Swapping side chains on an antibody against a bacterial cupin domain

The target is the C-terminal cupin domain-containing protein of the quercetin 2,3-dioxygenase family, from Bacteria.

Target sequence: MRLLGSRDGRDGSISIHQDVNLYTAVLQEGETVSHALADKRVAWLQVVRGAVHLNDQMLTAGDGAAIAQESQITLQGASNDSEVLLFNMAA

Starting antibody, heavy chain (H:) and light chain (L:), each numbered straight through from its first residue: VH: EVQLVESGGGVVQPGRSLRLSCAASGFDFSYADMHWVRQAPGKGLEWVAVIYGLTDRKYYADSVKGRFTISRDNSKSTLYLQMNNLRAEDTAVYYCARLPDYYAIFKNGKSVENDYWGQGTLVTVSS VL: QSVLTQPPSVSAAPGQKVTISCSGSSSNIGRLFVSWYQQLPGTAPKLLIYDNNNRASGIPDRFSGSKSGTSATLGITGLQTGDEADYYCGTADVSLNGYVFGGGTKLTVL

A model of the two together, with the target as the first chain:
Amino acid sequence: MRLLGSRDGRDGSISIHQDVNLYTAVLQEGETVSHALADKRVAWLQVVRGAVHLNDQMLTAGDGAAIAQESQITLQGASNDSEVLLFNMAA
Amino acid sequence: EVQLVESGGGVVQPGRSLRLSCAASGFDFSYADMHWVRQAPGKGLEWVAVIYGLTDRKYYADSVKGRFTISRDNSKSTLYLQMNNLRAEDTAVYYCARLPDYYAIFKNGKSVENDYWGQGTLVTVSS
Amino acid sequence: QSVLTQPPSVSAAPGQKVTISCSGSSSNIGRLFVSWYQQLPGTAPKLLIYDNNNRASGIPDRFSGSKSGTSATLGITGLQTGDEADYYCGTADVSLNGYVFGGGTKLTVL
Repeated sequence: MRLLGSRDGRDGSISIHQDVNLYTAVLQEGETVSHALADKRVAWLQVVRGAVHLNDQMLTAGDGAAIAQESQITLQGASNDSEVLLFNMAA
Repeated sequence: EVQLVESGGGVVQPGRSLRLSCAASGFDFSYADMHWVRQAPGKGLEWVAVIYGLTDRKYYADSVKGRFTISRDNSKSTLYLQMNNLRAEDTAVYYCARLPDYYAIFKNGKSVENDYWGQGTLVTVSS
Repeated sequence: QSVLTQPPSVSAAPGQKVTISCSGSSSNIGRLFVSWYQQLPGTAPKLLIYDNNNRASGIPDRFSGSKSGTSATLGITGLQTGDEADYYCGTADVSLNGYVFGGGTKLTVL
């Protein structure tokens, strides 16, 4: 995943005045991406375009997931050019 | 419609082996984290084992480590529990379950159930 | 001994309210989503509440769930004789890499 926003503006990301790291990914069908949550982090996944698998759930545009602490998030594209945002936040 | 149907229960003597099966339908089984849960007569629910969908990693309750093996066949959408060296305290109804993990799913602005159980199969270990 | 602690029994009259507590730790309730199950005699457990506070399909709004810190609570209002059952809390546990249940609470409607 590519970092778009962070609290300190690191790695070319936009500075955000909250403890949030904002990531993006574009997945082709069958392509996987993983993101590990550190201790005391939670996440929100937002599907912007296309479809992805999150475990046994297929999520399409407008769908999302609240993700608990200490989990690894693995997504698989269910269609080409599937776009997601991931908000990695303080618990 | 989600269905989980356990089979393979029965009466066995201590020290023997038994294999349970769980036929799954109505969801994408190969992605699912699948569990076995047991309940001894008159007792509470006891988690037994999990096999994770993405990694195939397996974890067991201490009470069954080294004796039980969880596995699955994704081509048959079937979960298994191999139970070796059975003891009287293994007597229970065994449930196949899809249990929640690290996330809550929202579709069309609404939360989605992520928990399903079979009807159970009875295992009796007695002389 | 169960990983999650519940009172062994609760009771109340028809029409009354009860709460059932579930006490855990930072490795389970404190980090993860809590489910509640109803088990009628001779049946498999039935999902009541998922993701801490969402009612499962077909569950009336007199059932509610909440979570605070490392504890969770099931609330039942307007008690009916058909609510007589065993109730379990459950959640994943990061230290076990598995799932854990409370010891169960027997609800009696007097």

Everything that follows, structures and outcomes alike, was computed: the complexes were predicted and then judged at the binding interface, and nothing was measured.

The first round took the starting antibody as its baseline and made one edit, H:K107L, in the third heavy-chain loop, CDR-H3. K107 hydrogen-bonded to the target's Q57 and to the backbone of its M58, and its side chain lay against L59 and D63. In the H:K107L variant, the interaction with the target was predicted to be weakened, so the baseline stayed put. The leucine kept only a contact with D63. The likely reason is that leucine is greasy and uncharged, and its side chain cannot replace lysine's hydrogen bonds.

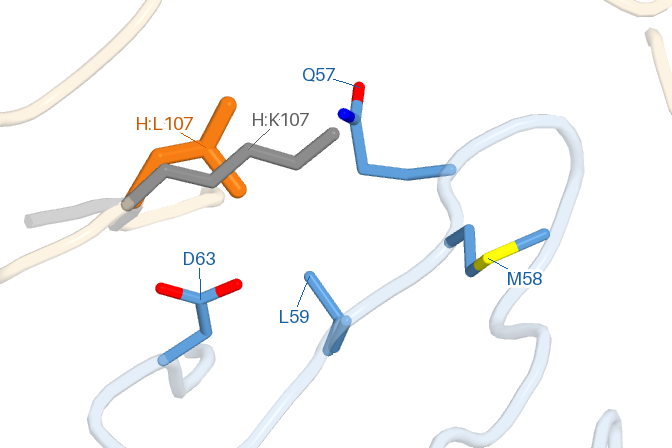
Close-up of H:K107L with the target's Q57, M58, L59 and D63; the old side chain is gray, the new one orange and the target's residues blue. Here and below, any dashes link polar atoms that lie close in one sampled model; the discussion ignores those that don't recur across predictions.

The second round moved to the light chain, with L:F33M in CDR-L1. F33 rested on two small target residues, A66 and A68. The predicted effect of L:F33M on binding, judged against the baseline, was a large reduction, and the edit was dropped. The model could not place this variant with any confidence, so there are no new contacts to read. Methionine is also hydrophobic, so what was missed may be the aromatic ring.

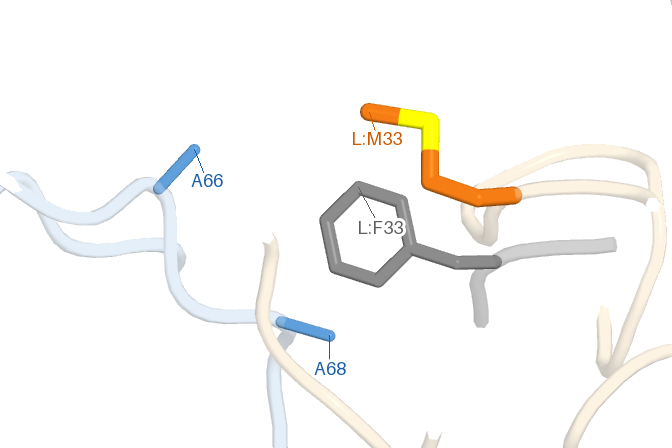
Close-up of L:F33M with the target's A66 and A68.

The third round stayed at that position, on the same baseline, with L:F33I. The old residue was again the phenylalanine against A66 and A68. With L:F33I, the binder was expected to bind much less tightly, and the baseline did not change. Once more the predicted placement was too uncertain to give contacts. Isoleucine is greasy but has no ring, which fits the same tentative reading as methionine.

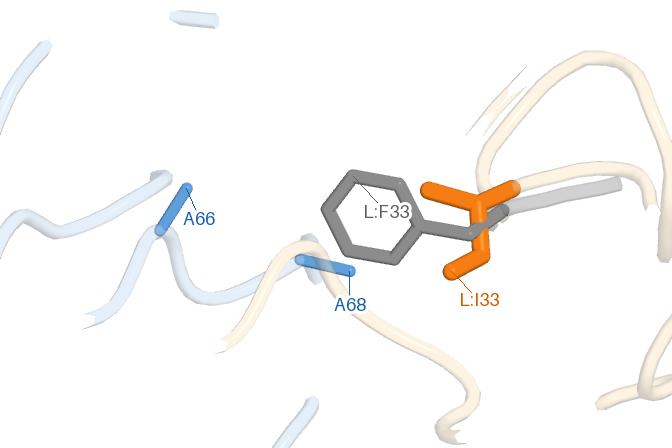
Close-up of L:F33I, laid onto the earlier design's pose, with the target's A66 and A68.

Round four returned to CDR-H3 with H:F106L. F106 packed against the target's W44, while its backbone paired with the backbone of G64. In the H:F106L variant, the interaction with the target was predicted to be greatly weakened, and the baseline was kept. No reliable pose came out, so we can't say which contacts survived. A plausible reason is the loss of an aromatic ring facing a tryptophan; leucine is hydrophobic, but smaller and not aromatic.

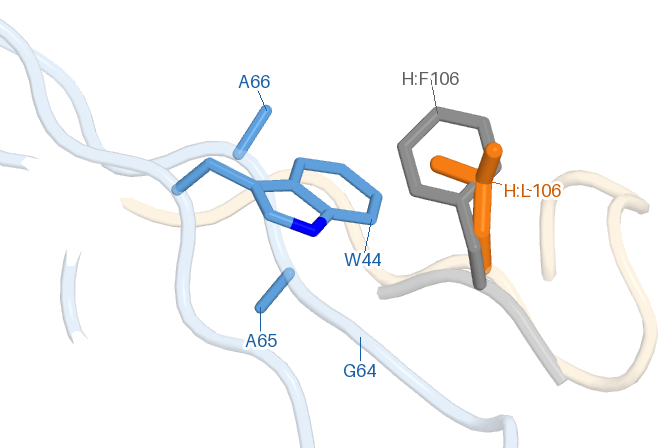
Close-up of H:F106L with the target's W44, G64, A65 and A66.

In round five the edit was H:D101K, near the start of CDR-H3. D101 made only a marginal contact with the target's N55. The predicted effect of H:D101K on binding, judged against the baseline, was an improvement, so K101 was carried forward into a new baseline. Yet the lysine made no lasting contact with the target at all. The contacts therefore don't explain the gain. Turning a negative charge into a positive one near a surface that includes D56, D63 and E70 may have helped, but that is only a guess from charge.

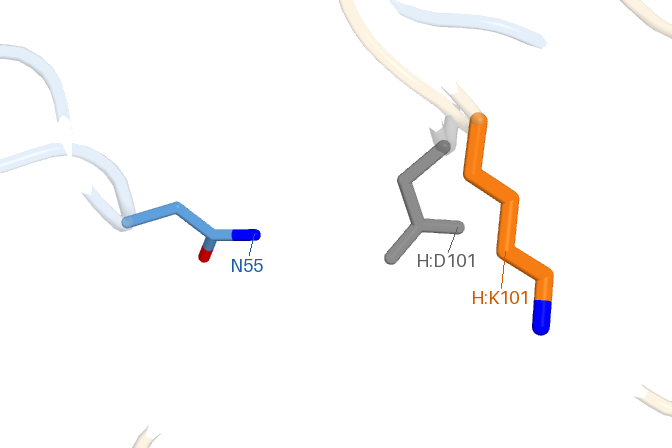
Close-up of H:D101K with the target's N55.

Round six made three edits at once: H:A104P and H:G109Y in CDR-H3, and L:R31K in CDR-L1. A104 paired backbone to backbone with the target's A66, G109 only grazed G62, and the light chain's R31 formed a salt bridge with E70. With H:A104P, H:G109Y and L:R31K together, the binder was expected to bind much less tightly, and the baseline with K101 remained. The variant had no dependable pose. Proline restricts the backbone and has less capacity to hydrogen-bond through it, so A104P is a reasonable suspect, but nothing here separates it from the other two edits.

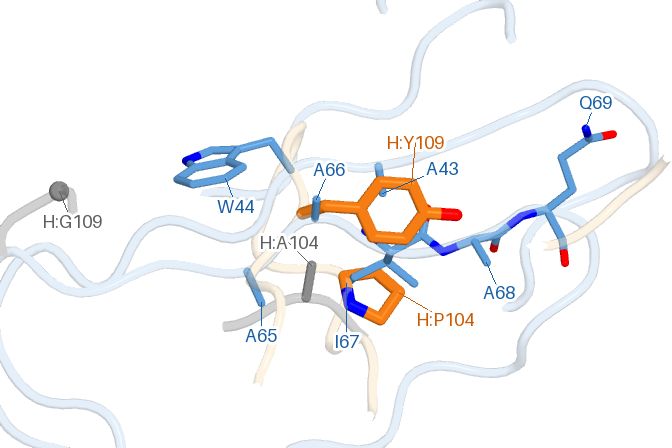
Close-up of H:A104P and H:G109Y, laid onto the earlier design's pose, with the target's A43, W44, A65, A66, I67, A68 and Q69.

Round seven was another triple: H:Y31H in CDR-H1, H:Y102G in CDR-H3 and L:R31V in CDR-L1. Y31 packed on the target's H53, N55 and D56 and hydrogen-bonded to Q76. Y102 paired its backbone with that of A68 and laid its ring on S71. The light chain's R31 still held its salt bridge to E70. In this triple variant, the interaction with the target was predicted to be strengthened, and all three edits joined the baseline. H31 kept every contact Y31 had made, and G102 kept the backbone pairing while giving up S71. V31 exchanged the salt bridge for packing on Q69. Elsewhere, H:D28 now reached D56 and H:K107 regained L59. The set tells us that these replacements can be tolerated together, not which of them helped.

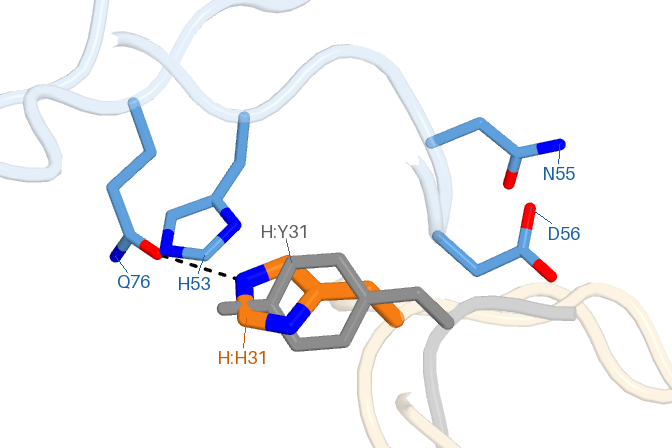
Close-up of H:Y31H with the target's H53, N55, D56 and Q76.

Round eight tried H:D33S in CDR-H1. On this baseline D33 had little more than a brush with the target's N55. The predicted effect of H:D33S on binding, judged against the baseline, was a reduction, so D33 stayed. Serine showed no lasting contact with the target. Losing so faint a touch hardly accounts for the result, and the cause remains open.

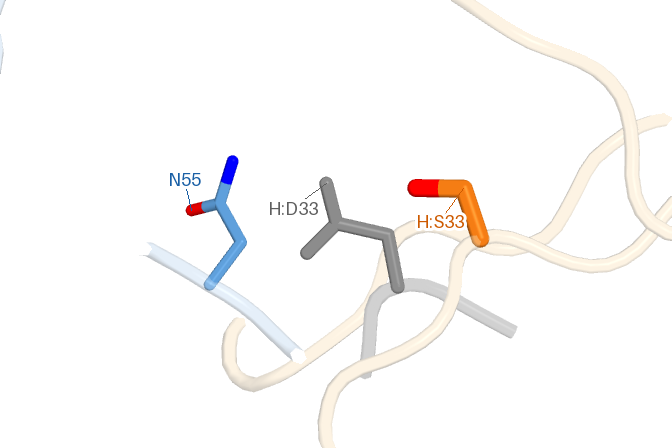
Close-up of H:D33S with the target's N55.

Round nine combined H:D28N in CDR-H1 with H:R98Y and H:K107F in CDR-H3. D28 packed on the target's D56, and R98 made a salt bridge to that same aspartate. K107 hydrogen-bonded to Q57 and to the backbone of M58, and packed on Q57, L59 and D63. With these three edits, the binder was expected to bind much less tightly, and none was kept. The model found no convincing placement. Tyrosine can't supply arginine's positive charge, and phenylalanine can't supply lysine's charge or hydrogen bonds; either loss could matter, but the edits were never separated.

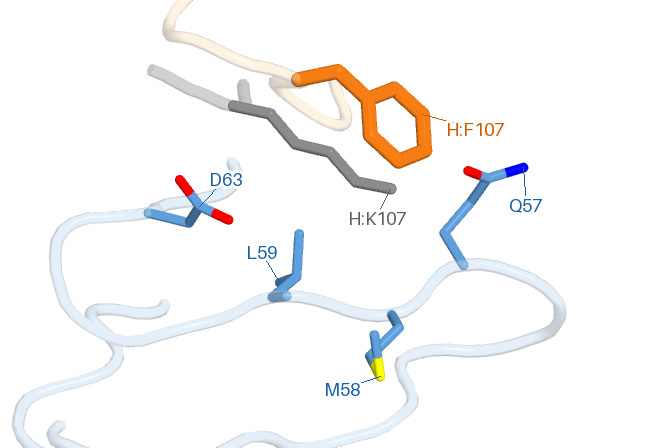
Close-up of H:K107F with the target's Q57, M58, L59 and D63.

Round ten was a single edit, H:I105K, in the middle of CDR-H3. I105 packed on the target's L54 and Q57. In the H:I105K variant, the interaction with the target was predicted to be greatly weakened, and I105 stayed in the baseline. There was no trustworthy pose from which to read the lysine's contacts. A charged side chain is probably a poor replacement for a greasy one beside a leucine.

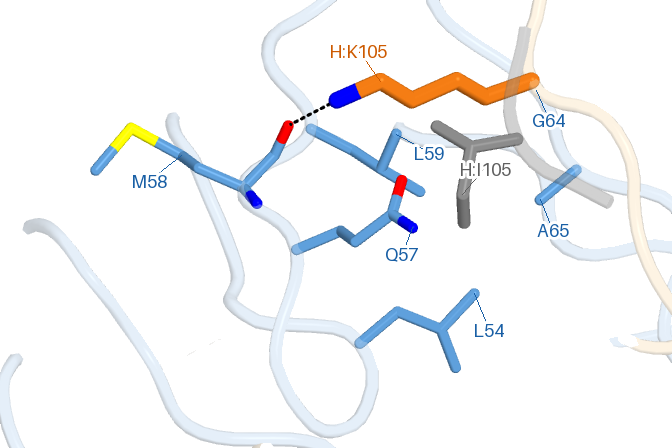
Close-up of H:I105K with the target's L54, Q57, M58, L59, G64 and A65.

Round eleven went to the neighboring CDR-H3 position with H:Y103E. Y103 packed on the target's L54, N55 and I67, and hydrogen-bonded to the backbone of Q72. The predicted effect of H:Y103E on binding, judged against the baseline, was a reduction, and Y103 was retained. Glutamate held on to L54 alone. The likely reason is that a smaller, charged side chain without a ring covers less of this partly hydrophobic patch.

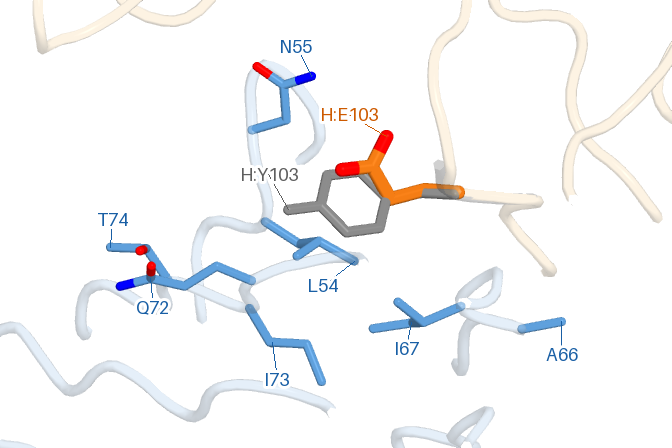
Close-up of H:Y103E with the target's L54, N55, A66, I67, Q72, I73 and T74.

Round twelve brought H:G102H and H:Y103R in CDR-H3 together with L:F33G in CDR-L1. G102 paired its backbone with that of the target's A68. Y103 had the contacts just described, and the light chain's F33 packed on A66 and A68. With this trio, the binder was expected to bind much less tightly, and the baseline was unchanged. The pose was again too uncertain to interpret. Glycine removes F33's side chain altogether, which may well have hurt, though the share owed to each edit is unknown.

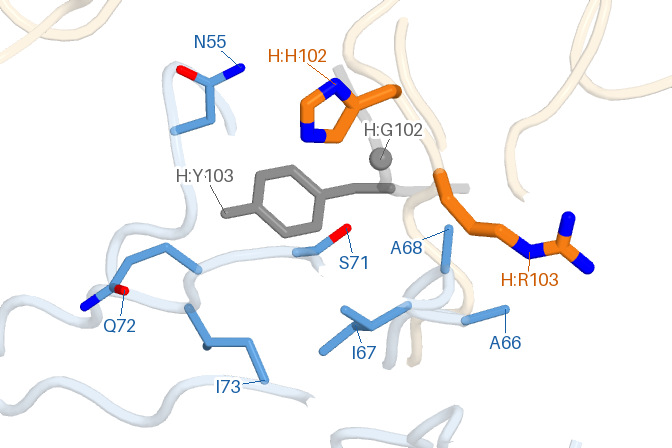
Close-up of H:Y103R and H:G102H, laid onto the earlier design's pose, with the target's N55, A66, I67, A68, S71, Q72 and I73.

Round thirteen paired two CDR-H3 edits, H:Y103W and H:I105Y. Y103 touched L54, N55 and I67 and hydrogen-bonded to the backbone of Q72; I105 packed on L54 and Q57. In the H:Y103W, H:I105Y variant, the interaction with the target was predicted to be strengthened, and both edits entered the baseline. W103 kept its three packing partners, added E70 and I73, and hydrogen-bonded to E70 in place of Q72. Y105 kept L54 and Q57, added A65 and hydrogen-bonded to N55. G102's backbone also gained a hydrogen bond to E70, F106 now packed on G64, and L:L32 packed on Q69. There was a price: H31 lost H53, D56 and Q76. Larger aromatic side chains that can also hydrogen-bond probably explain the added contacts, but the pair can't be split.

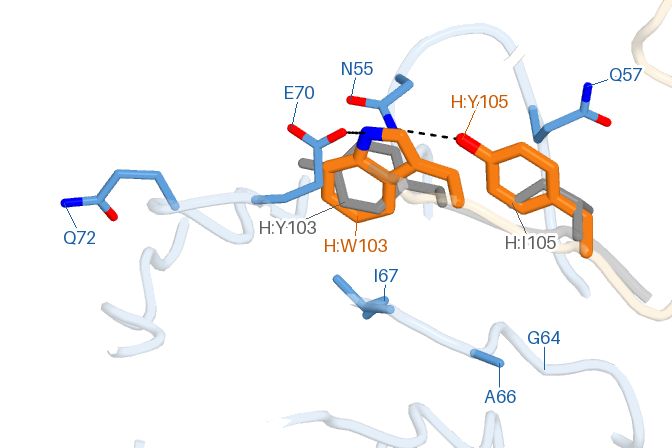
Close-up of H:Y103W and H:I105Y with the target's N55, Q57, G64, A66, I67, E70 and Q72.

Round fourteen tested H:A104Y together with H:Y105I, the second of which put the earlier isoleucine back. A104 held its backbone pairing with the target's A66, while Y105 packed on L54, Q57 and A65 and hydrogen-bonded to N55. The predicted effect of H:A104Y with H:Y105I on binding, judged against the baseline, was a large reduction, and neither was adopted. No solid pose emerged. Isoleucine gives up tyrosine's hydrogen-bonding group, and tyrosine is far bulkier than alanine, but this round can't say which change did the harm.

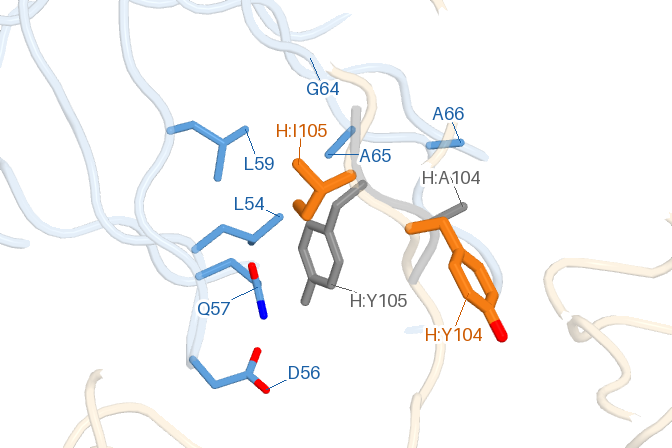
Close-up of H:Y105I and H:A104Y with the target's L54, D56, Q57, L59, G64, A65 and A66.

Round fifteen joined H:G102I to H:K107L, both in CDR-H3. G102 used its backbone to reach the target's A68 and E70. K107 hydrogen-bonded to Q57 and to the backbone of M58, and packed on L59 and D63. With H:G102I and H:K107L, the binder was expected to bind much less tightly, and the baseline stood. The variant could not be placed confidently. K107L had already been predicted to weaken binding by itself, so it probably contributed here; what G102I added is unresolved.

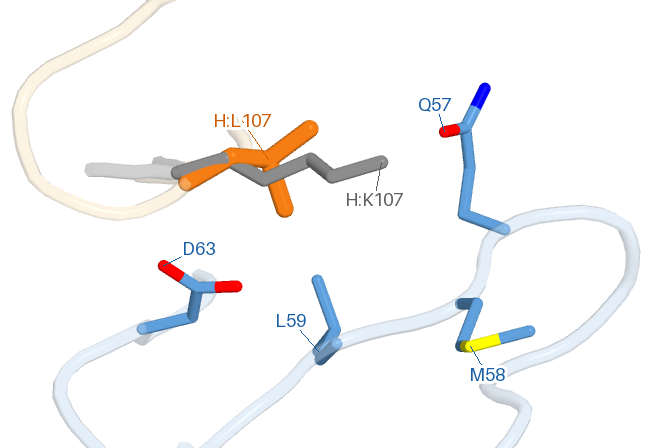
Close-up of H:K107L with the target's Q57, M58, L59 and D63.

The best design overall was therefore the baseline set in round thirteen. It carries H:Y31H, H:D101K, H:Y102G, H:Y103W, H:I105Y and L:R31V, and it is predicted to bind far better than the starting antibody.

Final antibody, heavy and light chains: VH: EVQLVESGGGVVQPGRSLRLSCAASGFDFSHADMHWVRQAPGKGLEWVAVIYGLTDRKYYADSVKGRFTISRDNSKSTLYLQMNNLRAEDTAVYYCARLPKGWAYFKNGKSVENDYWGQGTLVTVSS VL: QSVLTQPPSVSAAPGQKVTISCSGSSSNIGVLFVSWYQQLPGTAPKLLIYDNNNRASGIPDRFSGSKSGTSATLGITGLQTGDEADYYCGTADVSLNGYVFGGGTKLTVL

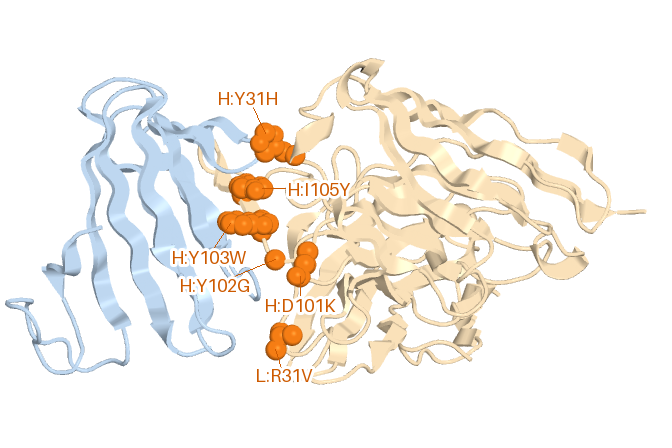
The whole final complex, with the target in pale blue, the binder in pale orange, and the side chains that differ from the start as orange spheres.

So what does this target want from a binder? The predictions favor a CDR-H3 that carries most of the interface. At H:103 and H:105 they favor large aromatic side chains with some hydrogen-bonding ability, tryptophan and tyrosine, over L54, N55 and I67. Avoid glutamate at 103 and lysine at 105; arginine at 103 failed only in company. At H:106, keep phenylalanine against W44 rather than leucine. At H:107, keep lysine for Q57 and the backbone of M58: leucine alone was predicted to be worse, and phenylalanine fared badly within a group.

H:R98, with its salt bridge to D56, looks worth keeping, though its loss was never tested alone. The same caution applies to small residues at H:102 and H:104, where the backbone meets A68, E70 and A66. On the light chain, keep phenylalanine at L:33, since methionine and isoleucine each did much worse; valine at L:31 was acceptable in its winning set. Finally, lysine at H:101 and aspartate at H:33 are both favored for reasons the contacts don't show, a reminder that visible contacts are only part of what these predictions reward.